# A helical minibinder against a bacterial FAS1 protein

The target was a bacterial FAS1 domain-containing protein. The site ran along its largely hydrophobic N-terminal helix, through a short polar loop and onto the helices beyond.

Target sequence: MRKIMTMALAFVLASTVAVQAYAESSEKTIVETAVEAKKFNTLVAAVKAGGLAELLSSDGPFTVFAPTDEAFAALPDGTVETLLKPENKAKLVSILKYHVVPGKVTASQVVKLDEAKTAEGSTVSITTKGDTVMINKSKVVKADIECSNGVIHVIDKVLLPKE

The binder was a 90-residue miniprotein that met this site with two helices.

Starting sequence: SLEMLEMLLKIKPSVVKKQIKERKKKLKKVKKKLKEEKKKEPGEDTEFMIFLLTGRVKRIKKRIKFFKDFLKYQKDPLALTQYMIYLQNN

Here is the predicted structure of the unmutated complex.
């Protein structure tokens, strides 16, 4: 079914422009996109240390709320270094999974939700202040970065699950 | 549907062939990066990049195969219909 839907979508869009758009659609996963953007170096390091690269490279789909390097830098001094220690791997994995929502949830869909259940198991709150979408207290600064296995929404603060 | 089949038959093979050529060019570049990464000393960062690049090679190859299969079955409406049914069932 998934193969026929992908093929049917490409075939229904039978113009030269539609074929070009399908050919140019992302072949990069969420992880590859984050690596190549060069703005998510701390997130990438955390994904590697948490052992989540294989999961986040799987078919998904996933919605990832990706904090920028600046978002991580706003955490108290030493926080990231502490989380990257091997003895804190379980906590690191929990925090990373809190940034992941199973399924592909676009910006237009996100604004219709009051909350979303994360891969960590608990929820994030979703609110709208004017044109700005808030995930808990984090602002979505860029939405709908299309990846082969989902979508990235860039956020300006790290999401922390409640203990 | 019959409308979808008619649209698929109208796609110019040259447009699809151009996309295959562009994907093969991209594949060559990614394979080169993978080969270069495999020559580096073993390490966590090198293994991570090899994992990512290997996955990208596979995804590009799959897209090339998709376009090649489309060209193969576009020549005959019956063959294209049977191929679409095959894909639906697999």
């Amino acid at each position: 079914m998934r193969k026929i839907m992908t093929m049917a979508l490409a075939f229904v869009l039978a113009s030269t422009v539609a074929v070009q758009a399908y050919a140019e659609s992302s072949e990069k996963t969420i992880v590859e996109t984050a690596v190549e953007a060069k703005k998510f170096n701390t997130l990438v390091a955390a994904v590697k240390a948490g052992g989540l690269a294989e999961l986040l490279s799987s078919d998904g789909p996933f919605t990832v709320f990706a904090p920028t390097d600046e978002a991580f830098a706003a955490l108290p001094d030493g926080t990231v270094e502490t989380l990257l220690k091997p003895e804190n791997k379980a906590k690191l994995v929990s925090i990373l999974k809190y940034h992941v929502v199973p399924g592909k949830v676009t910006a237009s869909q996100v604004v219709k939700l009051d909350e979303a259940k994360t891969a960590e198991g608990s929820t994030v709150s979703i609110t709208t202040k004017g044109d700005t979408v808030m995930i808990n207290k984090s602002k979505v600064v860029k939405a709908d970065i299309e990846c082969s296995n989902g979508v990235i929404h860039v956020i300006d603060k790290v999401l922390l699950p409640k203990e | 549907s019959l409308e979808m089949l008619e649209m698929l038959l109208k796609i110019k093979p040259s447009v699809v062939k151009k996309q295959i050529k562009e994907r093969k060019k991209k594949l060559k570049k990614v394979k080169k990066k993978l080969k270069e990464e495999k020559k580096k000393e073993p390490g966590e960062d090198t293994e991570f990049m090899i994992f990512l690049l290997t996955g990208r090679v596979k995804r590009i190859k799959k897209r090339i195969k998709f376009f090649k299969d489309f060209l193969k079955y576009q020549k005959d409406p019956l063959a294209l219909t049977q191929y679409m049914i095959y894909l639906q069932n697999n």

Every structure and outcome here came from prediction, and none was measured. A script made each variant by editing the parent sequence, meaning the best design up to that point. Target residues are identified as such, and all others belong to the binder.

## Along the target's N-terminal helix

The first variant combined L52A and F67L on the binder's second helix. L52 had rested against target V31 and E32, and F67 against target Y22 and A23. The result was a large predicted loss. The binder could no longer be placed reliably, perhaps because two separate hydrophobic supports had shrunk at once.

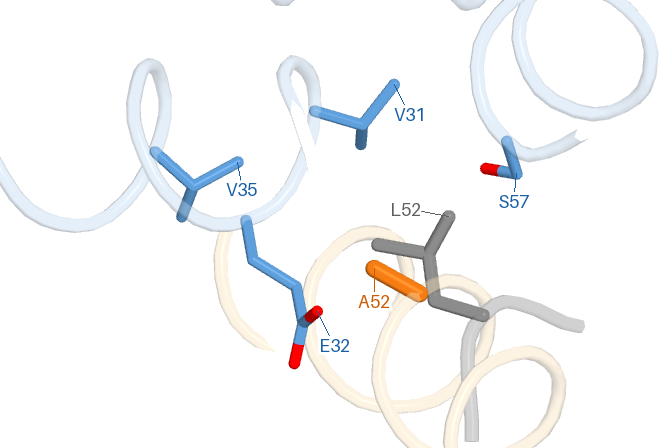
L52A beside target V31, E32, V35 and S57, with the old side chain gray, the new one orange and target residues blue. These views use one predicted model apiece and draw its polar contacts as dashes; the text counts only contacts that most of the models share.

Next came K12Q and Q19N on the first helix. K12 had no steady partner, while Q19 hydrogen-bonded to target Q20 and touched target A23. This pair brought a predicted gain and became the parent sequence. In a shifted pose, Q12 hydrogen-bonded to target T16 and the backbone of target V12, while N19 retained the contact with target A23. Neutral glutamine plausibly suited this uncharged stretch better than lysine, though either edit could have contributed.

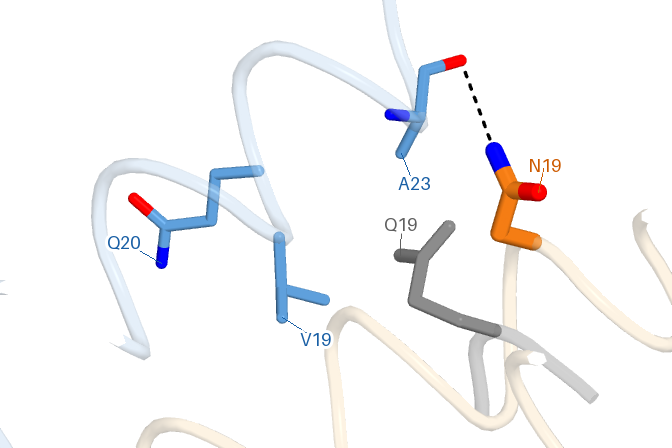
Q19N with target V19, Q20 and A23.

L2R, Q12R and D45W were tried together. L2 had grazed target M5, Q12 had bonded to target V12 and T16, and D45 had formed a salt bridge with target K48. A large predicted loss followed. Neither arginine found a lasting partner, and W45 lay against target V44 and K48. The added packing apparently did not offset the lost charge pair and the extra positive charge near a hydrophobic helix.

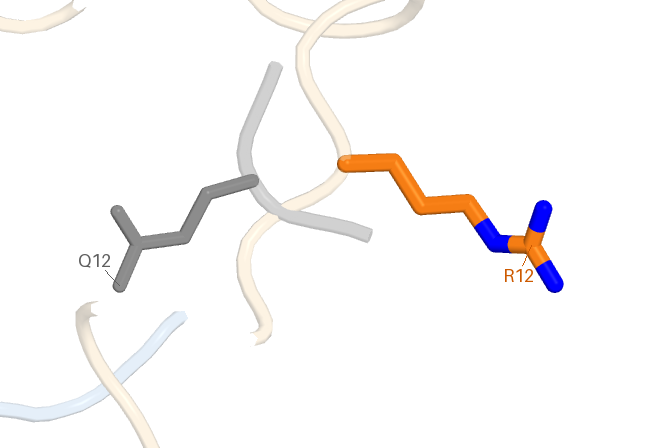
Q12R, with the old binder overlaid on the new pose and no target residue near enough to draw.

Another variant carried M4A, Q12L and F70Y. M4 had touched target L9, Q12 target V12 and T16, and F70 target V19. The prediction was essentially unchanged, and the parent sequence stayed. A4 lost contact, but L12 leaned on target T16 and Y70 still met target V19. This suggested that the glutamine's hydrogen bonds were dispensable when another neutral residue took its place.

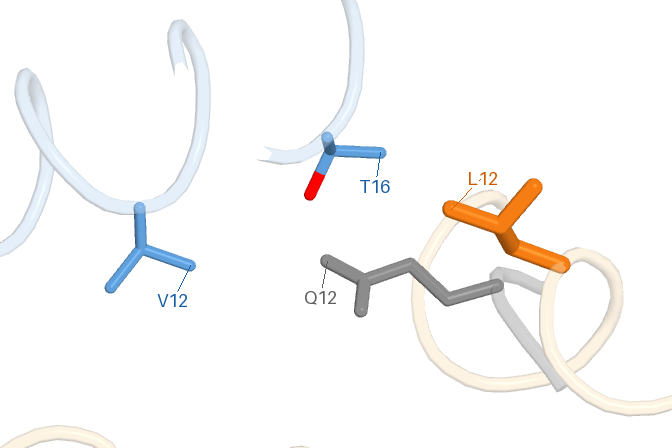
Q12L next to target V12 and T16.

## The loop and its neighboring helices

R56F and R63A changed two arginines facing the target's loop. R56 had lain across target E27, K28 and E32. R63 had hydrogen-bonded to the target backbone at Y22, S25 and S26 and paired with target E27. The predicted loss was large, and no dependable pose emerged. Neither replacement offered a positive charge or a side-chain hydrogen-bond donor, which this acidic patch probably needed.

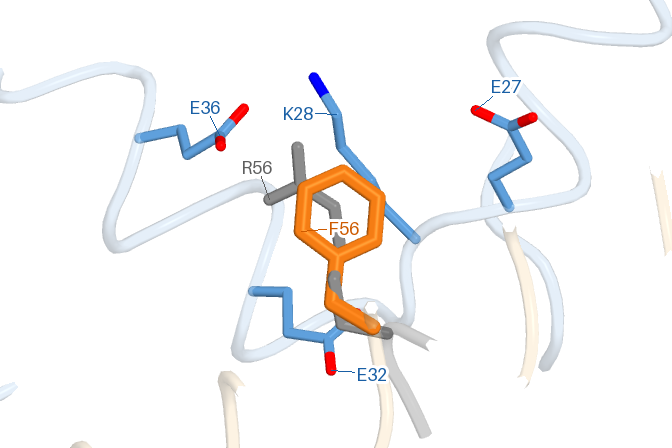
R56F among target E27, K28, E32 and E36.

The next variant joined Q12K, R56H and M84L. Q12 had bonded to target V12 and T16, R56 had spanned target E27, K28 and E32, and M84 had no regular partner. It too gave a large predicted loss. K12 made no steady contact, H56 reached target E27 and K28 but not E32, and L84 met target F11. The returning lysine and the shorter, mostly neutral histidine were both plausible causes.

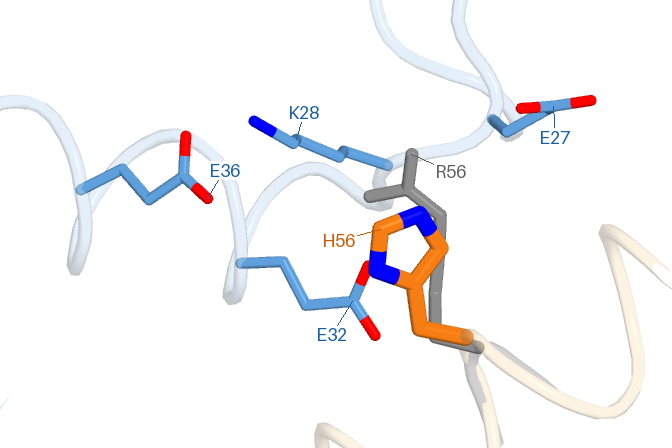
R56H with target E27, K28, E32 and E36.

E22R and P42G, at positions without steady target contacts, accompanied F48L. F48 had nestled among target V31, V35, V44, K48 and A53. The outcome was a predicted loss. R22 bonded to the backbone of target A23, L48 touched only target K48, and R63 lost its salt bridge to target E27. That lost pairing, reduced packing or a more flexible binder loop might have mattered, but their effects could not be separated.

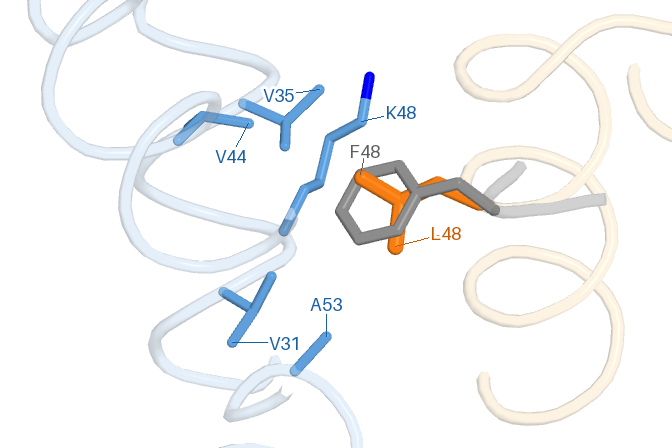
F48L among target V31, V35, V44, K48 and A53.

S1T was paired with R23I. S1 had brushed target M5, and R23 had made a salt bridge with target E27. This produced a predicted loss. T1 had no steady contact, I23 settled on target A23, and the pose moved, with Q12 losing its hydrogen bond to target T16. A purely hydrocarbon side chain probably made a poor neighbor for target E27.

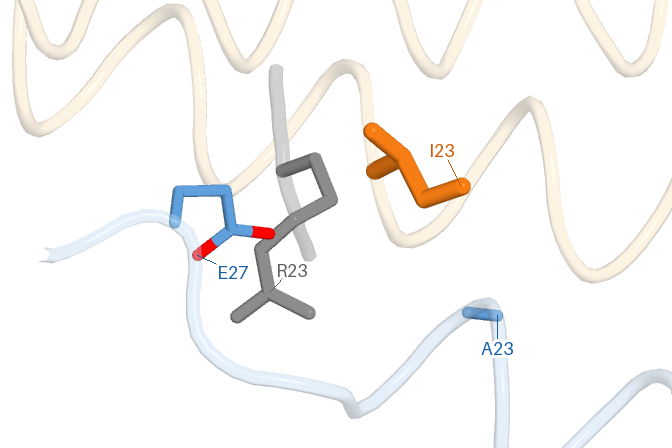
R23I beside target A23 and E27.

## The flanks of the interface

L5Y, F48A and I60Q spanned the site. L5 had touched target L9 and V12, F48 had covered the patch around target V35 and V44, and I60 had just reached target E27. The variant showed a large predicted loss and had no trustworthy placement. Alanine may have left too little packing on one flank, while tyrosine may have crowded the other.

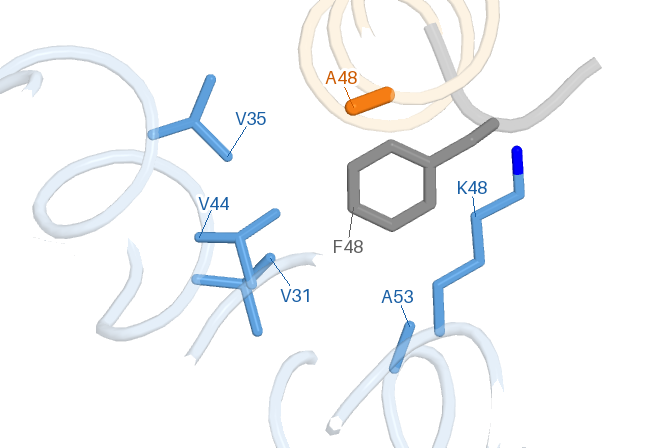
F48A with target V31, V35, V44, K48 and A53.

R23H, F48L and D76R followed. R23 had paired with target E27, F48 had occupied that same patch, and D76 had no stable contact. Here there was a predicted gain, and all three edits entered the parent sequence. H23 rested on target A23, L48 touched only target K48, and R76 remained unengaged. Elsewhere, N19 bonded to target Q20 and K26 reached target E27. The contacts did not clearly explain the gain, but they showed that position 48 could do without its aromatic ring.

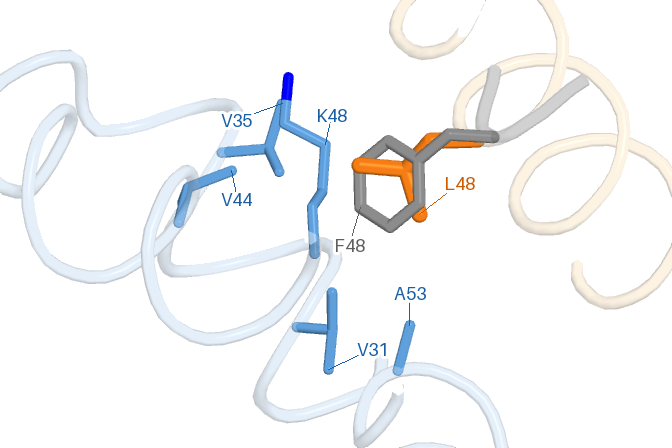
F48L shown against target V31, V35, V44, K48 and A53.

M4E and R59K were then made together. M4 had contacted target L9, while R59 had bridged the backbone of target E27 and the carboxylate of target E32. A large predicted loss resulted, with no reliable pose. Lysine kept the charge but perhaps could not serve both partners as arginine's broad guanidinium group had. Glutamate beside a target leucine could also have been costly.

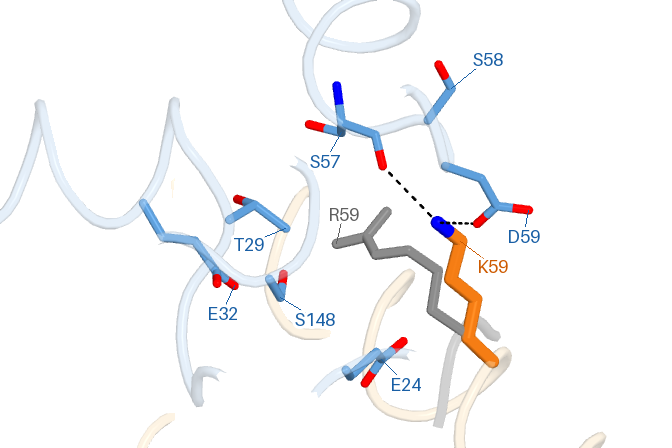
R59K with target E24, T29, E32, S57, S58, D59 and S148.

I60H came with Q88Y. I60 had lain against target E27, and Q88 had skimmed target M1 and M5. The pair led to a large predicted loss. H60 still touched target E27 and Y88 rested on target M5, but N19 lost its bond to target Q20 and H23 left target A23. The edits may have disturbed the seating of the first helix, since their own contacts explained little.

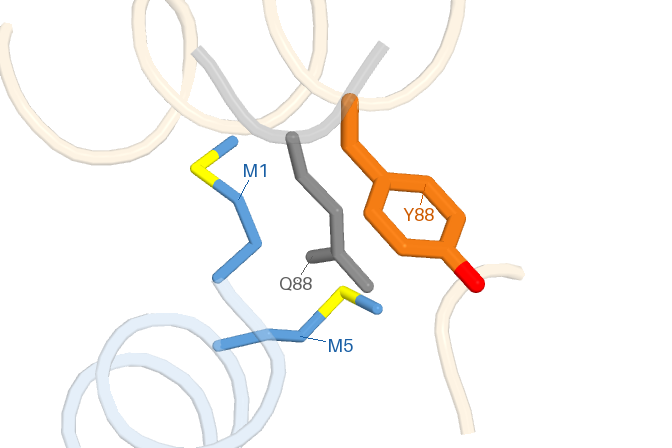
Q88Y near target M1 and M5, with the old binder overlaid on the new pose.

L5F and L48K altered opposite flanks. L5 had fitted against target M5, A8 and L9, and L48 against target K48. Again the predicted loss was large, and the binder's placement became uncertain. Repulsion between the new lysine and target K48 was a reasonable suspect, although the bulkier phenylalanine could have shared the blame.

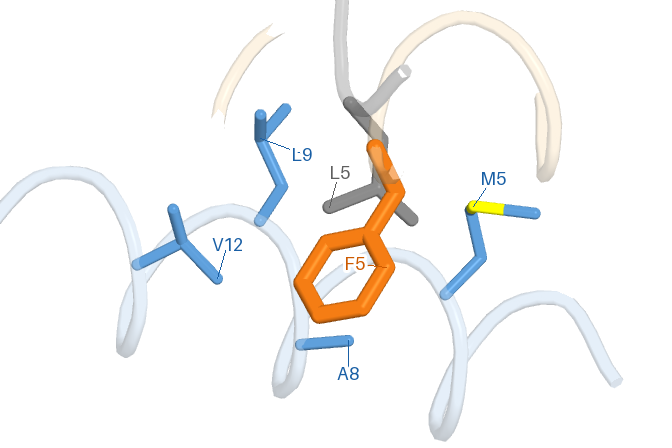
L5F near target M5, A8, L9 and V12, with the variant overlaid on the earlier design's pose.

## The loop backbone and nearby glutamates

V15I, E44D and R63K were all conservative edits. V15 had grazed target Q20, and E44 had no steady partner. R63 had bonded to the target backbone at Y22, S25 and S26, but by now lacked its salt bridge to target E27. The variant delivered a predicted gain and became the parent sequence. I15 only brushed target T16, and D44 target K48. K63 kept the bonds to target Y22 and S25 and restored the salt bridge, while H23 gained hydrogen bonds to target E27 and the backbone of target A23. Better polar pairing around the loop was a likely explanation.

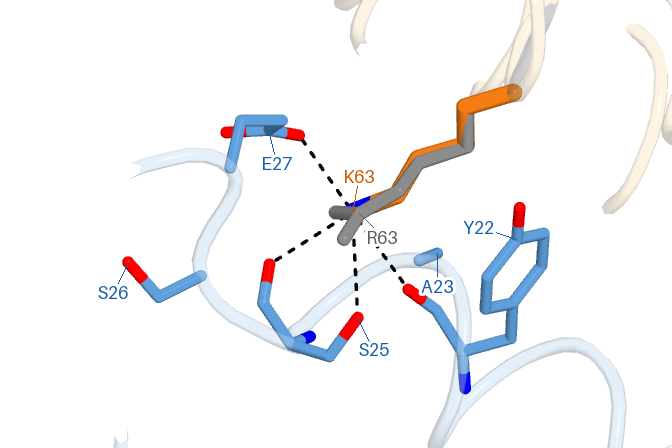
R63K beside target Y22, A23, S25, S26 and E27.

L5F, D44Y and R59L were combined next. L5 had touched target A8, L9 and V12, D44 had skimmed target K48, and R59 had linked target E27 and E32. This gave a large predicted loss. F5 and Y44 kept their predecessors' contacts, whereas L59 merely leaned on target E27, without the hydrogen bond or salt bridge. That pointed toward position 59, though it did not clear the other edits.

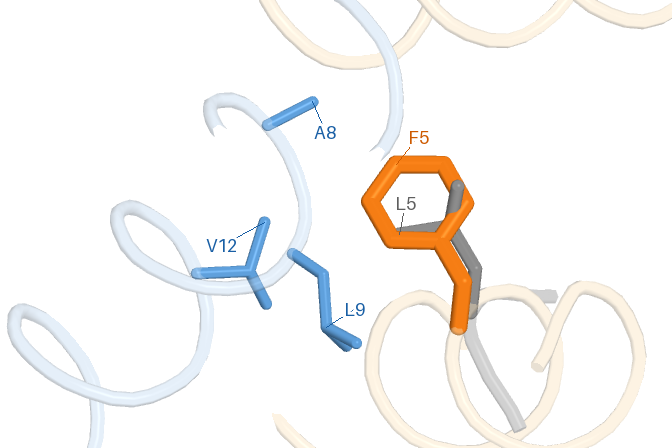
L5F against target A8, L9 and V12.

V57I was tried with K63R. V57 had no consistent target contact, and K63 had engaged target Y22, S25 and E27. The prediction came out as a loss. I57 stayed unengaged, and R63 kept the salt bridge while adding backbone bonds to target A23 and S26. H23, however, lost its own bond to target A23. Arginine may have competed with histidine for that backbone, although V57I could have acted within the binder.

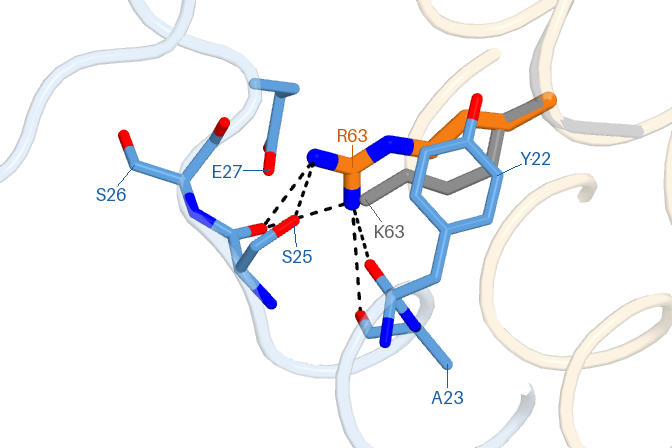
K63R with target Y22, A23, S25, S26 and E27.

## The interface as a whole

The best design carried K12Q, V15I, Q19N, R23H, E44D, F48L, R63K and D76R, which together amounted to a large predicted gain over the start.

Final sequence: SLEMLEMLLKIQPSIVKKNIKEHKKKLKKVKKKLKEEKKKEPGDDTELMIFLLTGRVKRIKKKIKFFKDFLKYQKRPLALTQYMIYLQNN

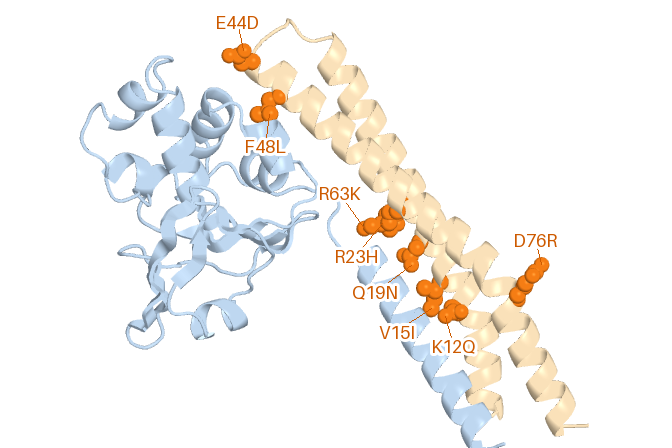
The final complex, with the target pale blue, the binder pale orange and side chains that differ from the start as orange spheres.

The predictions favored a positively charged, hydrogen-bonding center. R56 paired with target E32 and E36, R59 with target E32, and K26 and K63 with target E27. With histidine at 23, lysine appeared preferable to arginine at 63. Around that center, the favored design kept hydrophobic packing: L5 and the ring of F67 along the target's N-terminal helix, and L52 against target V31. Position 12 did best with a neutral side chain, and position 48 accepted leucine or phenylalanine beside the salt bridge from D45 to target K48.

The predictions argued against replacing R56 or R59, removing the polar group at 23 or 63, placing positive charge at 12 or 48, putting an aromatic ring at 5, or trimming 48 or 52 to alanine. Because every variant combined edits, each of these preferences remained an inference.